Reading an antibody interface with a YodC family protein

The target is a YodC family protein from Gammaproteobacteria, possibly a single domain of it: MSVKFKDGTVVKLKSGGPDMTVNSYSSAYDLYLCRWFVSGEIKDEPFKEAELEEVSRKEVSLSVNQSLADY

The site lies mostly on beta strands, where charged side chains mix with aromatic and aliphatic ones. Our binder is an antibody Fv, which starts as: VH: EVQLVQSGAEVKKPGASVKVSCKASGFTILSYLMHWVRQRPGQGLEWIGWIRPSSGITMFDPKFQGKARITVDASISTAYLELSRLRSDDTAVYYCSRGGLDYWGQGTLVTVSS VL: AVVMTQTPLSLPVTLGQPASISCKSSQSLLDVLGKNSLNWFQQRPGQSPKRLIYLASKRASGVPDRFSGSGSGTDFTLKISRVEAEDLGVYYCWQNIGLLGTFGQGTKLEIK

Predicted structure:
């Protein structure tokens, strides 16, 4: 089975929410660990593949610039 | 202000189960992982596991697989740790903490003795 | 599993002197954002743990600037520039690079 989202891929919940970066995928648990920043705090949470969609190339560029600026 | 308030001390016999609660206030529990950590008498901290309250997904240290169960009732902003088939070496203080381990409950002493 | 090894396990100190605690991980703690997933905690006698440092080097809110964290990858250090009586207790490192968190064994900081 190929991994749908590689490490470093920018994703978001299909239901809405912030852009997140895939940190790793665990095949043992079938979960993606995603990380993002909220008001200077790092957040990390696991998600199932079905919850996630890749952010488009255009949207990814805008979101990555904003996230780096918040650093 | 963020607070995590845990249920009171428990005394149990070997083979019993216990359910410890952790009530969150000052933040939305749906936005954070909730962790549980054990500390046996005179010992260090042991991470038990976490729950993602928005999805119910849980993760456990292999040592606690099948021993521990973590649940959340988001309607009352409360996380739970349930331990089954208690043994004397399960005697410990059990802490809840918010994701990032930035805020901690006061701890709940569970004593398992015959 | 990521193993966290702390040294020393016991650290006798003289008040007003510096203290240094080491934490080594069996795997790199660098994430895809270039941040180290390493945290330091203080537990005073009879109290719940308190986060001191996150992302290896960032002080948590309300933590005095005599505490500093450094290191990257697998080797990390917590330093106290001048130990005060309130600093006595046990210090733990904790990693959260993946789905499973792991604490170090703890370092007890105590008066000589």
């Amino acid at each position: 089975m190929s991994v749908k989202f590689k490490d470093g891929t920018v994703v978001k919940l299909k239901s809405g929410g912030p852009d997140m970066t895939v940190n790793s995928y665990s095949s043992a648990y079938d979960l993606y660990l995603c990380r993002w920043f909220v008001s200077g705090e790092i957040k990390d949470e696991p998600f199932k593949e079905a919850e996630l969609e890749e952010v488009s190339r255009k949207e990814v560029s805008l979101s990555v610039n904003q996230s780096l600026a918040d650093y | 202000e963020v607070q995590l308030v845990q249920s009171g001390a428990e005394v149990k016999k070997p083979g019993a189960s216990v359910k410890v609660s952790c009530k969150a206030s000052g933040f939305t529990i749906l936005s954070y992982l909730m962790h549980w950590v054990r500390q046996r008498p005179g010992q260090g901290l042991e991470w038990i596991g976490w729950i993602r309250p928005s999805s119910g997904i849980t993760m456990f240290d292999p040592k606690f697989q099948g021993k521990a169960r973590i649940t959340v009732d988001a309607s009352i902003s409360t996380a739970y740790l349930e331990l089954s088939r208690l043994r004397s070496d399960d005697t410990a203080v059990y802490y809840c903490s918010r994701g990032g381990l930035d805020y901690w409950g006061q701890g709940t002493l569970v004593t398992v003795s015959s | 599993a990521v193993v966290m090894t702390q040294t020393p396990l016991s650290l006798p100190v003289t008040l007003g002197q510096p203290a240094s605690i080491s934490c080594k991980s069996s795997q790199s703690l660098l994430d895809v954002l270039g941040k180290n997933s390493l945290n330091w905690f203080q537990q005073r006698p009879g109290q719940s743990p308190k986060r001191l440092i996150y992302l290896a080097s960032k002080r948590a809110s309300g933590v005095p600037d005599r505490f500093s964290g450094s290191g990257s990858g697998t080797d990390f250090t917590l330093k106290i520039s001048r130990v005060e009586a309130e600093d006595l207790g046990v210090y733990y490192c904790w990693q959260n690079i993946g789905l499973l968190g792991t604490f170090g064994q703890g370092t007890k900081l105590e008066i000589k």

Every structure and binding effect discussed here is computed rather than measured. H: and L: mark the antibody's heavy and light chains, unprefixed residues belong to the target, and numbering is sequential along each chain. Each candidate is made from the running best, initially the starting design.

1. Does changing H:Leu33 to Phe and L:Val32 to Leu sacrifice binding strength? Yes, predicted strength falls. In the starting design, H:Leu33 in CDR-H1 rests against Glu45 and Pro46, while L:Val32 in CDR-L1 meets Asn23 through packing and a backbone hydrogen bond. Both replacements add bulk and may crowd these spots, but the candidate cannot be placed reliably, and we cannot separate their effects.

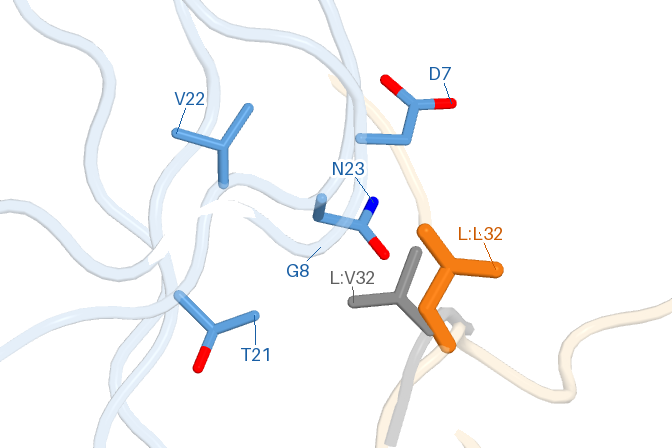
L:Val32 to Leu near Thr21, Val22 and Asn23, with the old side chain gray, the new one orange and target residues blue. These views use one predicted model apiece and draw its polar contacts as dashes; only those that persist from model to model count as bonds in the text.

2. Is L:Asp31 to Arg better, worse or the same as the running best? Worse, by prediction. This CDR-L1 aspartate forms a salt bridge with Arg35. The new contacts are uncertain, but putting a positive charge opposite another plausibly turns attraction into repulsion.

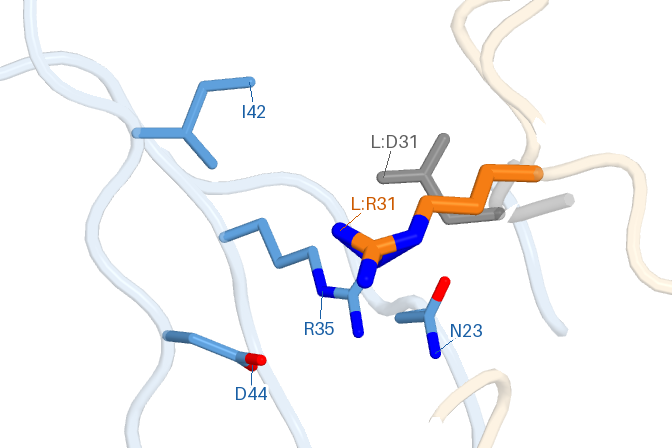
L:Asp31 to Arg, with Asn23, Arg35, Ile42 and Asp44.

3. How would you characterise H:Arg52 to Ile with L:Leu55 to Trp? Predicted binding is impaired. H:Arg52 in CDR-H2 forms salt bridges with Glu45 and Glu51, hydrogen bonds to the Pro46 backbone and lies against Phe47. L:Leu55 in CDR-L2 leans on Ile42. Isoleucine cannot supply those polar bonds, and tryptophan may be too large, though no dependable pose confirms either explanation.

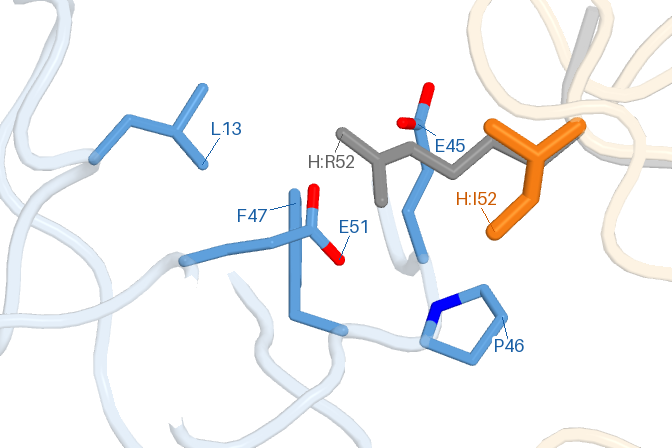
H:Arg52 to Ile, laid onto the earlier design's pose, with Glu45, Pro46, Phe47 and Glu51.

4. Does L:Leu33 to Phe make a stronger or weaker binder than the running best? A far stronger one, by prediction. This CDR-L1 leucine sits against Thr21 and Phe37; phenylalanine keeps those partners and also reaches Arg35. Its broad, flat ring probably suits a patch offering an aromatic neighbour and an arginine side chain. Made alone, this replacement earns the credit, and we carry it forward.

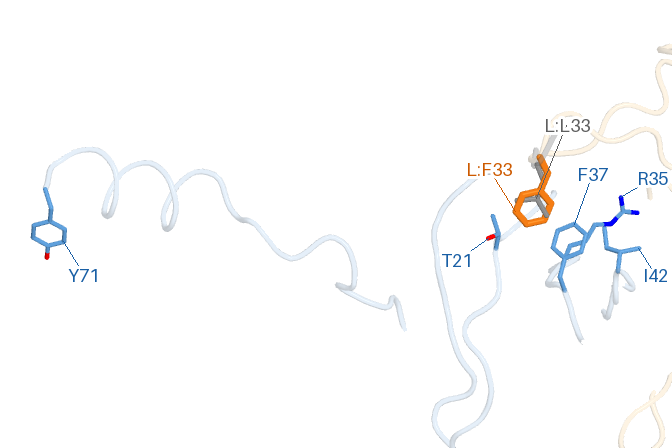
L:Leu33 to Phe, with Thr21, Arg35, Phe37 and Ile42.

5. Does L:Val32 to Ile with L:Phe33 to Asn improve on the running best? No, predicted binding declines steeply. The valine touches Thr21 and Asn23, and its CDR-L1 neighbour covers Thr21, Arg35 and Phe37. Small, polar asparagine seems a poor substitute for that ring, but the new arrangement is unresolved and isoleucine may contribute too.

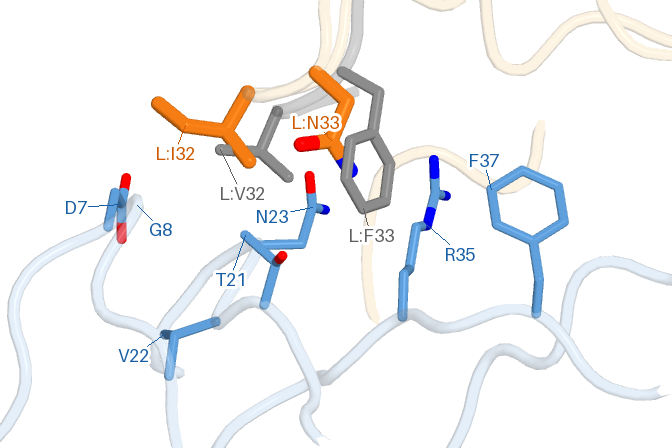
L:Val32 to Ile and L:Phe33 to Asn, with Thr21, Asn23, Arg35 and Phe37.

6. What is the predicted effect of H:Leu33 to Tyr with H:Ser55 to His? Negative, and heavily so. The leucine fits against Glu45 and Pro46, while the CDR-H2 serine only grazes Glu51. No trustworthy pose emerges. Both aromatics tried at H:33 accompany losses, suggesting limited room, although neither is tested alone.

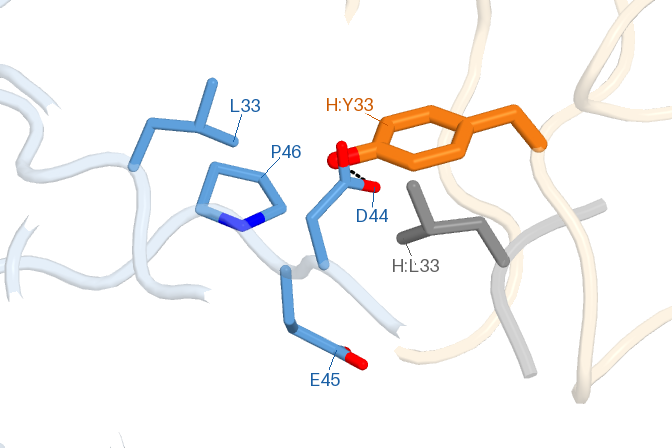
H:Leu33 to Tyr, with target Leu33, Asp44, Glu45 and Pro46.

7. Do we sacrifice strength by changing L:Phe33 to Leu and L:Leu55 to Arg? Yes, a great deal of predicted strength. The first replacement removes the ring beside Arg35 and Phe37; the second brings charge to a hydrophobic contact with Ile42. Candidate 4 suggests that losing the ring is costly in itself, and without a reliable pose the arginine's share stays unknown.

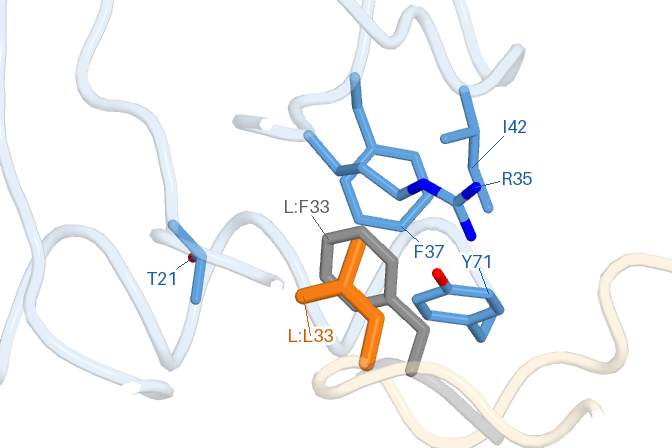
L:Phe33 to Leu, with Thr21, Arg35, Phe37 and Ile42.

8. Can you tell me whether H:Met59 to Ser binds better, worse or the same? Far worse, in the prediction. This CDR-H2 methionine lies against Tyr29. Serine is short and polar, so it probably leaves that ring uncovered. Although the candidate's placement is uncertain, this lone replacement shows how much can depend on a modest-looking position.

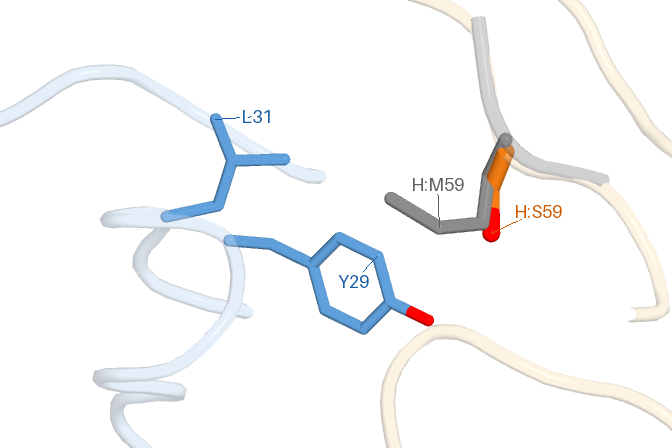
H:Met59 to Ser, laid onto the earlier design's pose, with Tyr29 and Leu31.

9. How should we describe the outcome of L:Asp31 to Ser with L:Leu99 to Ile? Severely impaired binding is predicted. Serine cannot keep the salt bridge to Arg35. In CDR-L3, L:Leu99 nestles among target Tyr29, Leu31 and Leu33, where isoleucine's different branching might fit poorly. Either could matter, and the new contacts cannot be read with confidence.

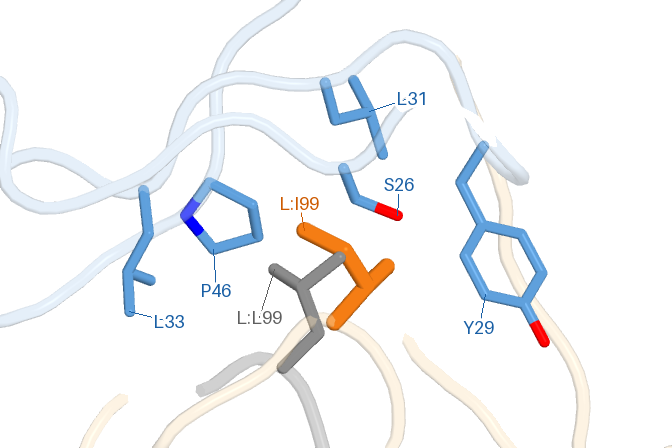
L:Leu99 to Ile, with target Ser26, Tyr29, Leu31 and Leu33.

10. Is the candidate carrying L:Tyr54 to Phe and L:Gly98 to Ser stronger or weaker? Much weaker, as modelled. The framework tyrosine rests on Glu41 and the CDR-L3 glycine brushes target Leu33, whereas neither new residue holds a steady contact. Neighbouring L:Ile97 also loses its backbone hydrogen bond to Asn23. Perhaps the tyrosine hydroxyl suits the glutamate, or glycine permits a loop shape that serine resists.

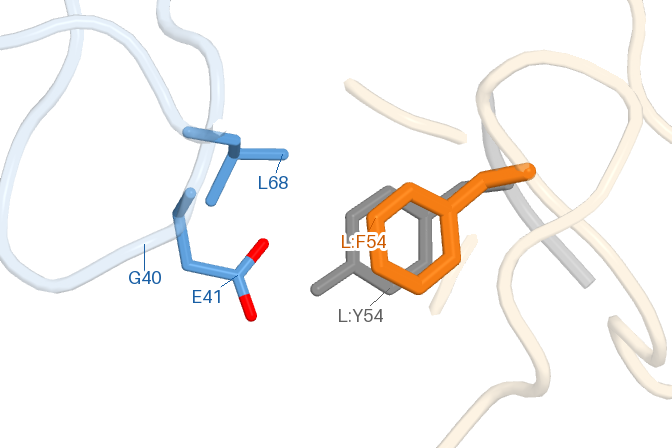
L:Tyr54 to Phe, with Gly40, Glu41 and Leu68.

11. Does binding improve with L:Tyr54 to Leu and L:Ile97 to Thr? No, it is expected to decline sharply. The tyrosine beside Glu41 goes again, along with the CDR-L3 isoleucine whose backbone bonds to Asn23. Threonine could in principle keep a backbone bond, but we have no firm pose to check. Tyrosine is a shared suspect with candidate 10, though never isolated.

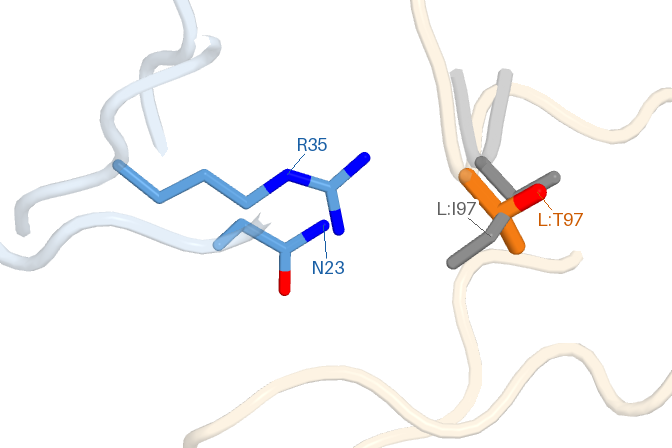
L:Ile97 to Thr, with Asn23 and Arg35.

12. What verdict sums up the predicted effect of H:Tyr32 to His with H:Ser55 to Ala? Positive. The CDR-H1 tyrosine presses on Lys43, whereas histidine only skims Lys43 and Glu45; alanine grazes Glu51 just as serine does. Those local contacts hardly explain a gain. Elsewhere, H:Ile57 now reaches Pro46 and L:Asn96 hydrogen bonds to Asp44, so the smaller side chains may let the interface settle. Both join the running best.

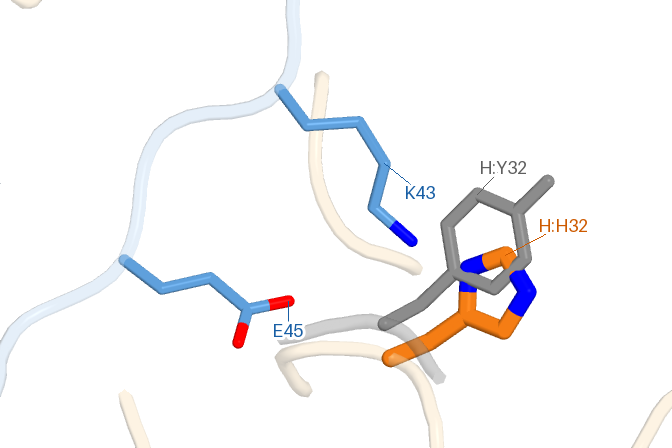
H:Tyr32 to His, with Lys43 and Glu45.

13. Does H:Gly100 to Thr with L:Ser37 to Ala cost binding strength? No, predicted strength improves. The CDR-H3 glycine has no lasting contact, while threonine lightly touches Glu41, Ile42 and Asp44. In CDR-L1, alanine gives up serine's hydrogen bond and merely brushes Arg35. Meanwhile L:Phe33 gains Trp36, and H:Asp102 no longer sits close to the like-charged Glu41. Better packing and less repulsion may outweigh the lost bond. We keep the pair.

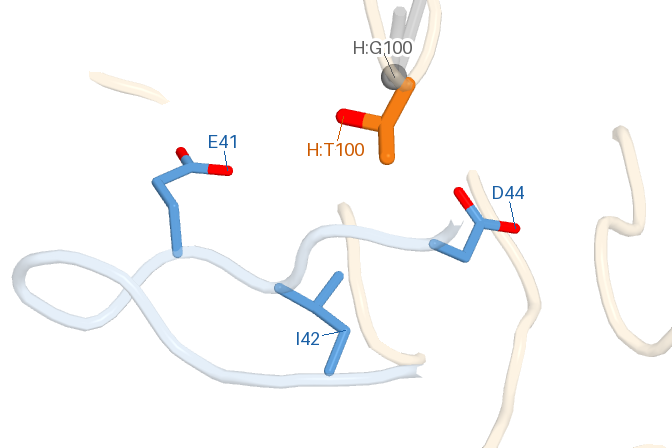
H:Gly100 to Thr, with Glu41, Ile42 and Asp44.

14. Is L:Leu30 to Val with L:Lys35 to Glu better, worse or the same? About the same in predicted binding, so the running best stands. Both positions lie in CDR-L1. Neither residue at L:30 steadily engages the target, and lysine's packing against Phe37 dwindles to a light touch with glutamate. That contact seems dispensable, unless the replacements offset each other.

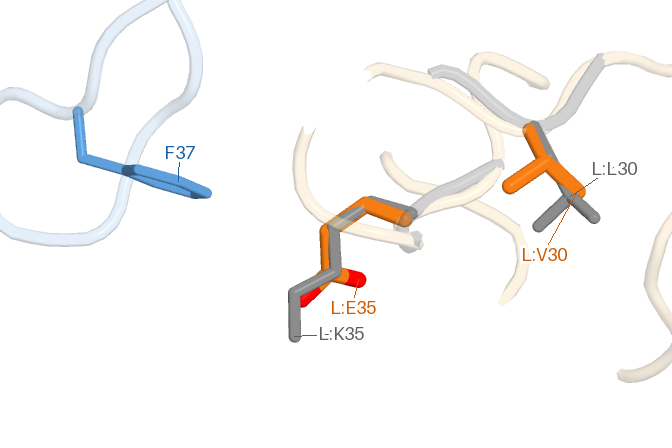
L:Lys35 to Glu and L:Leu30 to Val, with Phe37.

15. How would you characterise H:His32 to Tyr with L:Phe33 to Leu? Predicted binding is greatly impaired, and neither is kept. Tyrosine skims Lys43 and Glu45 much as histidine does. Leucine retains Thr21, Arg35 and Phe37 but lacks the ring's reach to Trp36 and Ile42, and a new contact between L:Leu55 and Phe37 evidently fails to compensate. Together with candidate 4, this points to the ring as the likelier cause.

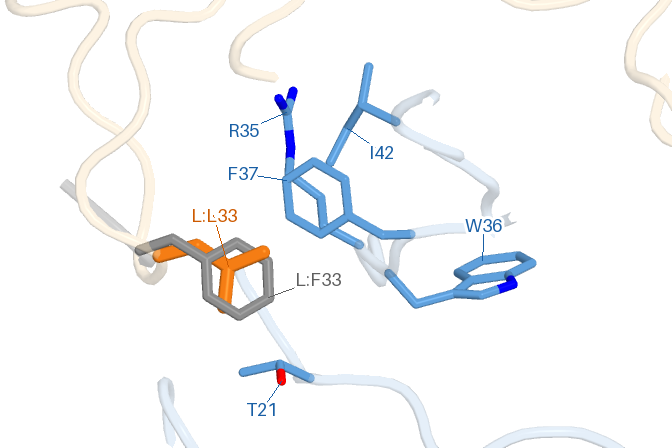
L:Phe33 to Leu, with Thr21, Arg35, Trp36, Phe37 and Ile42.

The overall best is candidate 13, predicted to bind far better than the start, with a confidently modelled interface. It carries H:Tyr32 to His, H:Ser55 to Ala, H:Gly100 to Thr, L:Leu33 to Phe and L:Ser37 to Ala.

Its sequence is: VH: EVQLVQSGAEVKKPGASVKVSCKASGFTILSHLMHWVRQRPGQGLEWIGWIRPSAGITMFDPKFQGKARITVDASISTAYLELSRLRSDDTAVYYCSRGTLDYWGQGTLVTVSS VL: AVVMTQTPLSLPVTLGQPASISCKSSQSLLDVFGKNALNWFQQRPGQSPKRLIYLASKRASGVPDRFSGSGSGTDFTLKISRVEAEDLGVYYCWQNIGLLGTFGQGTKLEIK

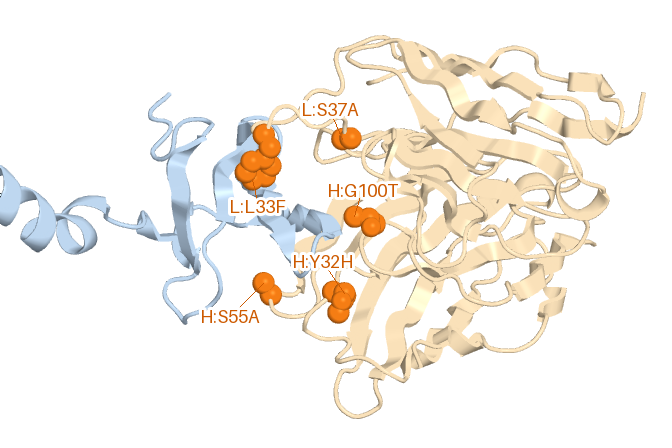
The whole final complex, with the target pale blue, the binder pale orange and side chains that differ from the start as orange spheres.

What, then, does this target want? The predictions most clearly favor phenylalanine at L:33 for the patch around Arg35 and Phe37, an acid at L:31 facing Arg35, and a long hydrophobic side chain, here methionine, at H:59 against Tyr29. Each has the support of a lone replacement.

Paired replacements more tentatively favor arginine at H:52 near Glu45 and Glu51, leucines at H:33, L:55 and L:99, tyrosine at L:54, and an undisturbed CDR-L3 backbone beside Asn23. They also favor histidine at H:32 together with alanine at H:55, and threonine at H:100 together with alanine at L:37.

The predictions argue against a positive charge at L:31, against shrinking L:33 or H:59, and, less certainly, against aromatic bulk at H:33 or a large or charged side chain at L:55.